Side-chain replacements in a minibinder for protocatechuate 3,4-dioxygenase

The target is protocatechuate 3,4-dioxygenase from Streptomyces.

Target sequence: MTTPPQTIGPYFAPGLPPAGDGPAVLRGRVLDAAGAGVPDALLELWPPFARAATSPDGSYALPVPAAPPPYLSLCLHARGLPHPLFTRVYFTRPPDDPLLTALPPARRATLLASPGHRFDVHLGGAAETVFLTF

Starting minibinder sequence: QEPIPPEELERKAQKEMRKIFKKVGGKDVKKVKKEIKKAIKKLKPRSEEEKELYKNFFKILWSNEGIYKGDVEEVLKNQ

Predicted complex (target, then binder):
Amino acid sequence: MTTPPQTIGPYFAPGLPPAGDGPAVLRGRVLDAAGAGVPDALLELWPPFARAATSPDGSYALPVPAAPPPYLSLCLHARGLPHPLFTRVYFTRPPDDPLLTALPPARRATLLASPGHRFDVHLGGAAETVFLTF
Amino acid sequence: QEPIPPEELERKAQKEMRKIFKKVGGKDVKKVKKEIKKAIKKLKPRSEEEKELYKNFFKILWSNEGIYKGDVEEVLKNQ
């Protein structure tokens, strides 16, 4: 059995990554059921670990590896949530991924990052992001 | 105090999670949760932040192993 090797390179303080051709950036907004941005939400992304808070309009930016694995794990904390929400951000779709395979296409789509590494988190509404329970 | 690198915490959690799945499998939610709580105590987190990182790493590892080796429906219950 093998796990995918991951390069654990230097990582900067949580928040916005350095400018230039270095690690890529995952950007998006955290949105409530009405489509409004959720301020002061905290997102954690790994591997490697990174953390950022949303701006007043719900926007966030997180560093990601330049060549990321097929998906990264995302954890969200926000005011009013009784516990953190867990999801995945897929940059590619592995053909035998058991989570994506189990989801209908519209639900599956909520886990896929857009070109240019954009990923919005919807806390409700018709486009609600798929969250994992434990 | 200097923070412990998250990759070290992840490696420790990976080792413990493999033991848990070997012992109880990935499908029995109650047993896996119980074993994860035991493993976090065994790892003796040095701060509340370290404890929270362990909790999150175990959930991520469980979602990978549970989905591959357990009941996907249990992980998606609130969908």

All structures here, and all judgments of whether binding rises, falls or holds, are computed rather than measured.

The first variant changes the binder's Pro5 to Asn, in a loop near the start of the chain. The starting design has no reliably modelled position on the target, so the proline's contacts are unknown. The variant comes out ahead in the prediction and becomes the parent sequence, the best design so far and the basis for the next replacement. Asn5 makes no consistent contact with the target, so any benefit is probably indirect, perhaps through a more flexible loop.

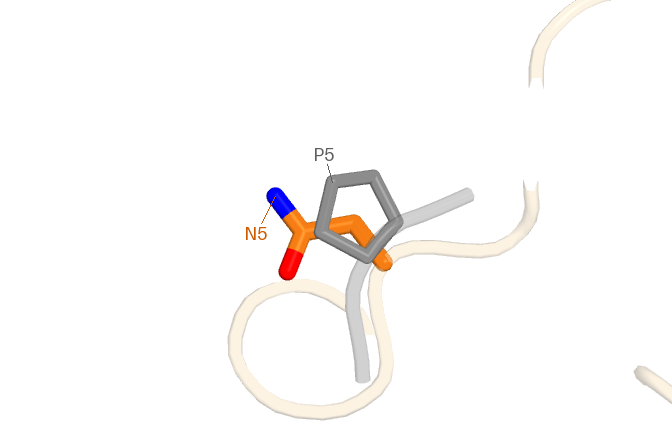
Pro5 to Asn, with the old side chain gray and the new one orange; target residues, blue in the close-ups, are too distant to appear here. These views use one predicted model apiece and draw its polar contacts as dashes; the description keeps to bonds found in a majority of the models.

In the binder's second helix, Val29 to Arg replaces a residue with no lasting hold on the target. Predicted binding is stronger, and Arg29 is kept. It lies against the target's last residue, Phe134, and hydrogen bonds to its backbone. The binder shifts, giving up contacts from its Ser63 to target Leu132 and from its Glu74 backbone to target Thr133. The longer side chain may help by reaching the target's tail.

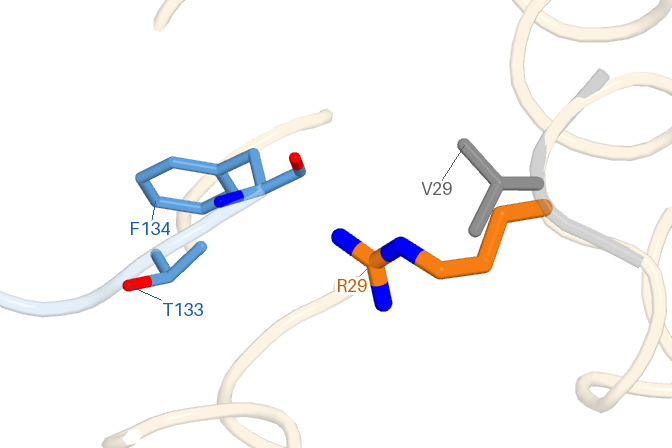
Val29 to Arg, with target Thr133 and Phe134.

Asn56 to His alters a residue in the binder's third helix that hydrogen bonds to target Glu44 and rests on target Phe86. The predicted loss is large, and Asn56 stays. The variant cannot be placed on the target with confidence. Histidine's rigid, bulkier ring may fit poorly against these strands.

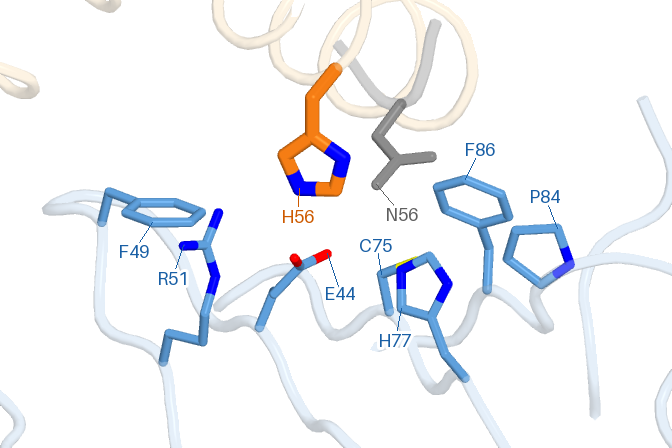
Asn56 to His, with target residues including Glu44, Cys75, His77 and Phe86.

Gln79 to Leu changes the binder's last residue, which touches target Val130 and Phe131 and hydrogen bonds to target Arg107 and the Phe131 backbone. Predicted binding is about the same, so the parent sequence stands. The binder moves, and the leucine meets target Leu103 instead. This hydrophobic contact may offset the lost hydrogen bonds.

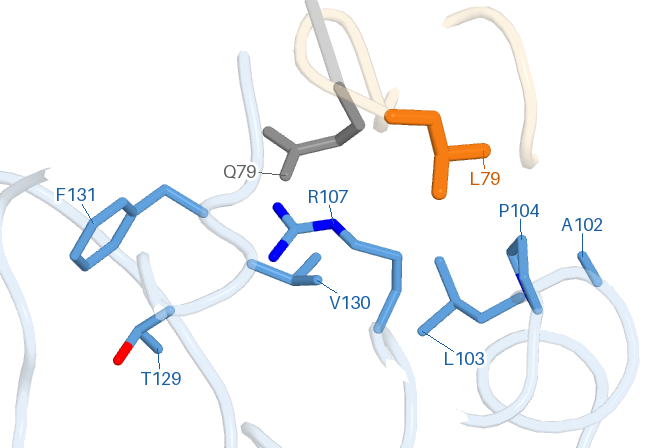
Gln79 to Leu, near target Leu103, Arg107, Val130 and Phe131.

In the binder's fourth helix, Val75 to Ile enlarges a residue that sits against target Leu132 and hydrogen bonds through its backbone to target Thr133. The prediction hardly moves, and Val75 remains. Isoleucine keeps the Leu132 contact and the backbone pairing with Thr133, as might be expected of such a similar residue. Elsewhere, binder Asn64 gains a hydrogen bond to target Tyr71, while binder Val72 leaves target Ala102.

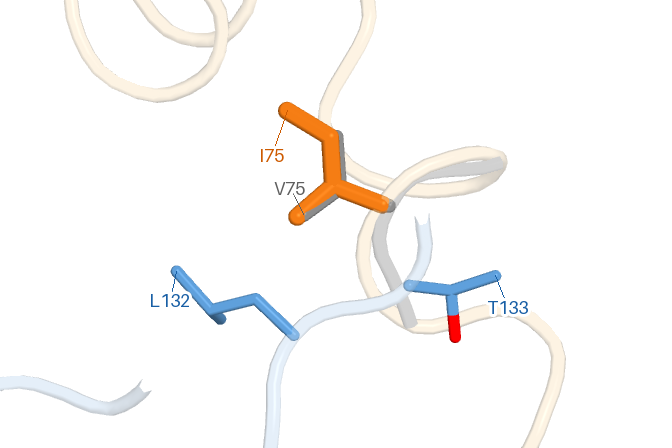
Val75 to Ile, beside target Leu132 and Thr133.

Lys59 to Glu reverses a charge in the binder's third helix, where the lysine lies against target Phe86 and Phe134. This variant comes out behind in the prediction and is dropped. The glutamate still touches Phe86 and hydrogen bonds to target Thr133 and the Phe134 backbone, while the binder shifts and its Val75 reaches Phe134. The added contacts do not explain the loss. One possibility is that a negative charge is costly beside these aromatic rings and the end of the target chain.

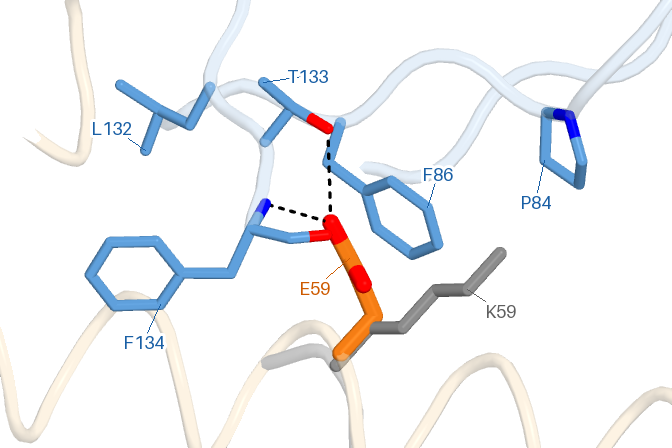
Lys59 to Glu, with target Phe86, Thr133 and Phe134.

Next door in the binder, Ile60 to Lys replaces a side chain nestled against target Trp46, Ser73 and Phe86. Predicted binding is far weaker, so Ile60 is retained. No dependable arrangement of the complex emerges. Lysine would probably have to shed water and bury its charge on a largely aromatic surface that suits isoleucine.

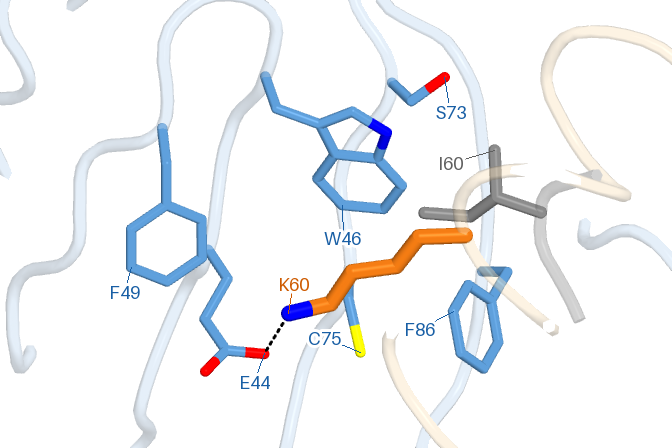
Ile60 to Lys, among target Trp46, Ser73 and Phe86.

A turn further along that helix, Ser63 to Ile changes a small polar residue that touches target Phe134. The result is a large predicted gain, and Ile63 joins the parent sequence. It fits against target Phe86, Leu132 and Thr133. As the binder resettles, its Leu9 and Leu53 meet target Trp46 and its Glu10 hydrogen bonds to the backbone of target Phe49, though its Val75 loses a hydrogen bond to Thr133. Isoleucine likely fills a hydrophobic space that serine leaves open, seating the rest of the binder better too.

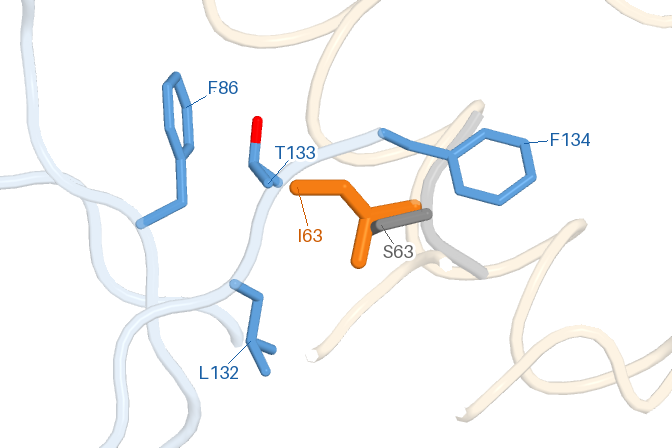
Ser63 to Ile, with target Phe86, Leu132, Thr133 and Phe134.

Pro3 to Glu falls in the binder's opening loop, where the proline has no persistent target partner. Predicted binding holds level, and the replacement is not kept. The glutamate finds no partner either, which suggests that this position contributes little to the interface.

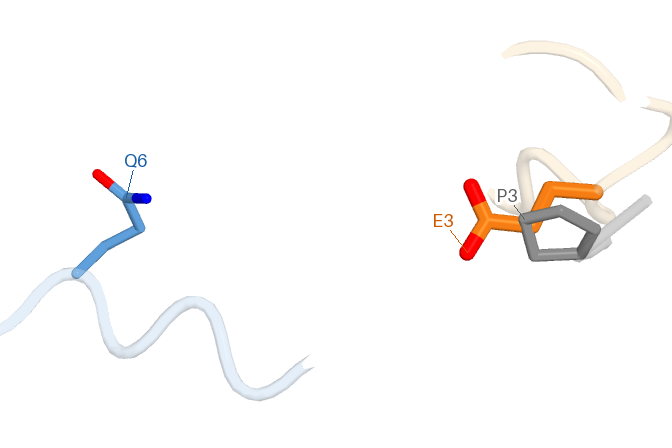
Pro3 to Glu, with target Gln6.

Gly26 to Tyr adds a side chain in the loop before the binder's second helix, where glycine makes no regular contact with the target. The variant comes out ahead in the prediction and becomes the parent sequence. Tyr26 rests against target Phe134, while binder Asn78 eases away from target Thr133. Contact between the aromatic side chains is a plausible source of the gain.

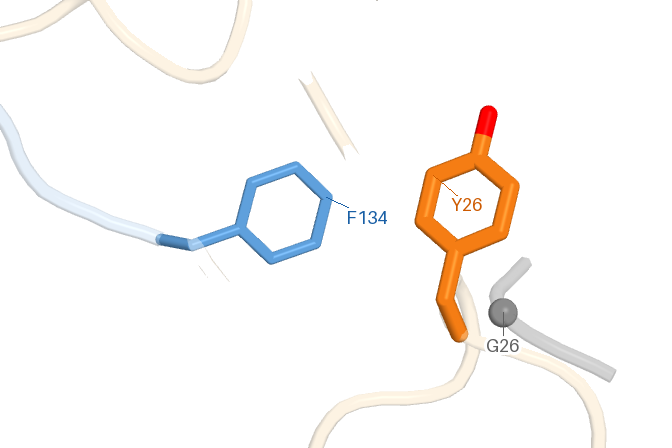
Gly26 to Tyr, beside target Phe134.

Arg29 to Glu reverses the charge of the binder residue that leans on target Phe134 and hydrogen bonds to its backbone. There is no clear predicted gain or loss, and Arg29 stays. The glutamate only grazes Phe134, but binder Lys59 now hydrogen bonds to that backbone. With Tyr26 and Ile63 in place, the arginine appears dispensable, perhaps because other residues hold the tail.

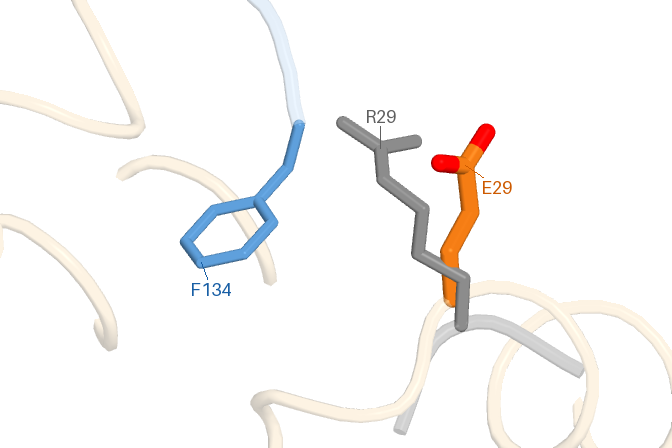
Arg29 to Glu, beside target Phe134.

Asn56 to Leu revisits the binder asparagine that hydrogen bonds to target Glu44 and now touches target Cys75 as well as Phe86. Predicted binding is essentially unchanged, leaving the parent sequence as it is. Leucine contacts those same residues and target Phe49, without the hydrogen bond. Binder Glu10 and Leu61 gain contacts with target Trp46 as binder Leu9 and Leu53 lose theirs, and binder Gln79 releases target Arg107. Packing can apparently stand in for the Glu44 bond, so histidine's problem is more likely its shape.

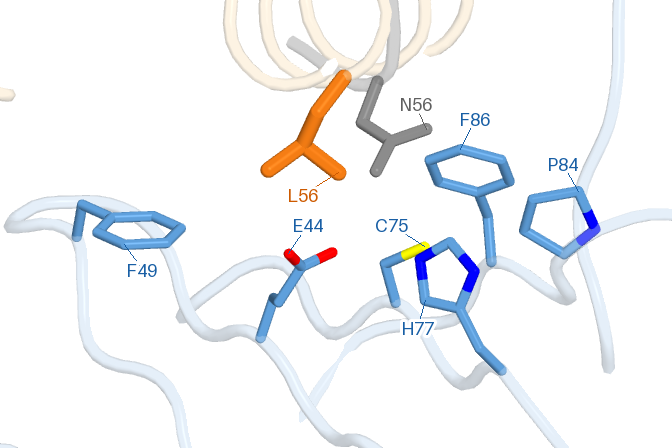
Asn56 to Leu, with target Glu44, Phe49, Cys75 and Phe86.

In the binder's third helix, Trp62 to Tyr shrinks an aromatic side chain that touches target Phe134. The variant ties with the parent sequence in the prediction and is set aside. Tyrosine keeps the contact, and binder Lys33, Ile36 and Lys59 close in on Phe134 as binder Tyr26 and Glu74 withdraw. There seems to be more than one way to surround this ring.

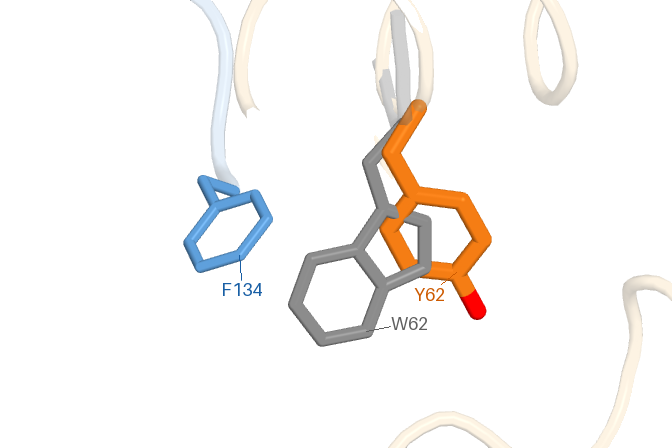
Trp62 to Tyr, with target Phe134.

Leu53 to Val shortens a side chain earlier in the same helix that lies against target Trp46 and Phe49. Predicted binding stays much the same, and Leu53 remains. Valine reaches both rings, so a smaller hydrophobic residue seems sufficient. Binder Glu49 also gains contact with target Arg51, and binder Asp71 with target Phe134.

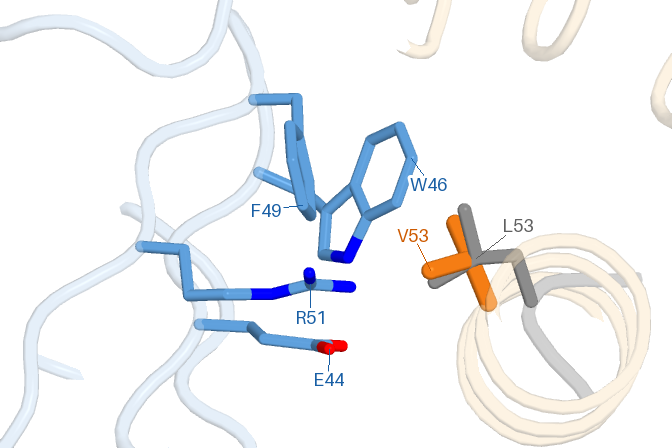
Leu53 to Val, with target Glu44, Trp46, Phe49 and Arg51.

Asn78 to Lys changes a residue in the binder's closing loop that only brushes target Thr133. The prediction is about even, so the asparagine stays. Lysine forms a salt bridge with target Glu128, but binder Gln79 loses its contact with target Val130 and its hydrogen bonds to target Arg107 and Phe131. These effects may cancel.

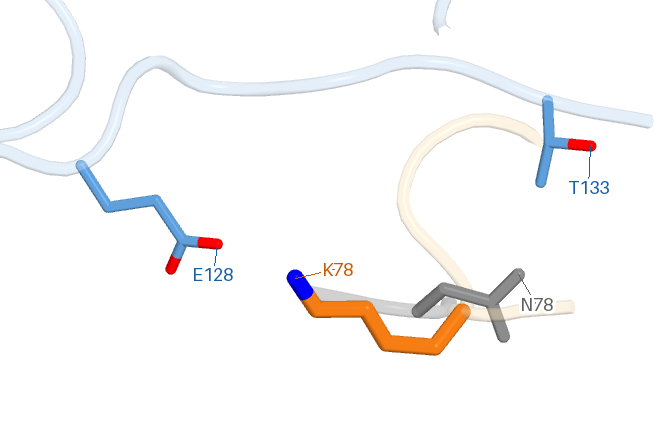
Asn78 to Lys, with target Glu128 and Thr133.

In the binder's first helix, Pro6 to Ile replaces a residue resting on target Phe49. Predicted binding changes little, and Pro6 is retained. Isoleucine covers the same ring, while binder Glu10 loses its hydrogen bond to the Phe49 backbone. Either nonpolar side chain appears to serve.

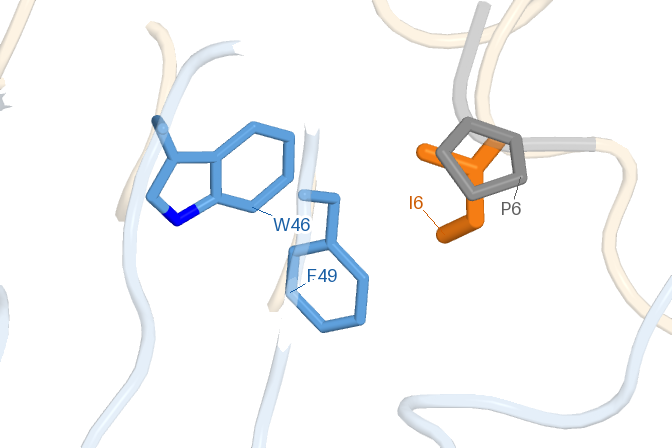
Pro6 to Ile, near target Trp46 and Phe49.

Lys59 to Arg keeps the positive charge at a position in the binder's third helix that now touches target Phe86. The variant comes out level in the prediction and is not adopted. Arginine makes the same contact. Set beside the glutamate variant, this suggests that charge matters more here than the exact shape of the side chain.

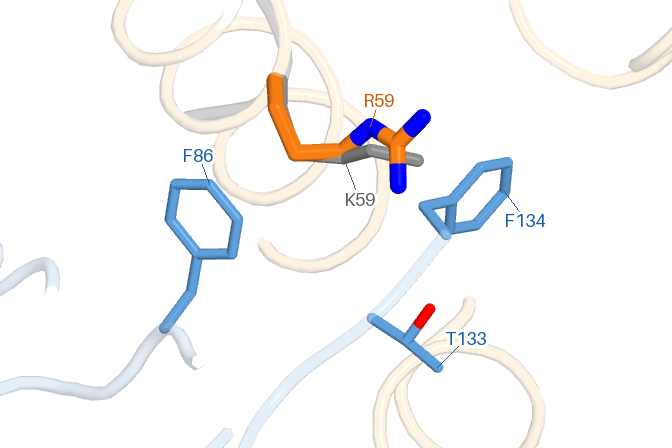
Lys59 to Arg, with target Phe86, Thr133 and Phe134.

The best design overall carries Pro5 to Asn, Gly26 to Tyr, Val29 to Arg and Ser63 to Ile. It comes out far ahead of the starting design in the prediction, and its interface is modelled with confidence.

Final sequence: QEPINPEELERKAQKEMRKIFKKVGYKDRKKVKKEIKKAIKKLKPRSEEEKELYKNFFKILWINEGIYKGDVEEVLKNQ

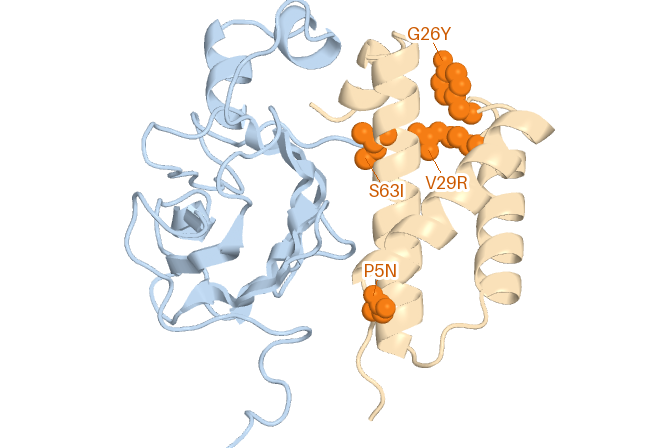
The final complex, with the target pale blue, the binder pale orange and the side chains that differ from the start as orange spheres.

The predictions favor a binder that lays the hydrophobic face of a helix across the target's Trp46, Phe86 and Leu132. Binder positions 60 and 63 are central, with isoleucine far ahead of lysine at the first and of serine at the second. Along the same helix, position 56 accepts asparagine or leucine, position 53 leucine or valine, and position 59 lysine or arginine.

They also favor enclosing the target's tail. Target Phe134 is well served by tyrosine at binder position 26 and tryptophan or tyrosine at 62. At binder position 29, arginine is preferred to valine, though glutamate does as well in the later setting. Binder position 75, as valine or isoleucine, covers target Leu132 and pairs its backbone with target Thr133. Nearby, the binder's nonpolar Ile67, Val72 and Leu76 cover the patch around target Leu99, although no variant tests them.

The choices to avoid, by these predictions, are a charged lysine at binder position 60, a histidine ring at 56, a negative charge at 59 and a small polar residue at 63. An added hydrogen bond or salt bridge at the edge of the interface need not strengthen predicted binding, especially when it displaces existing contacts.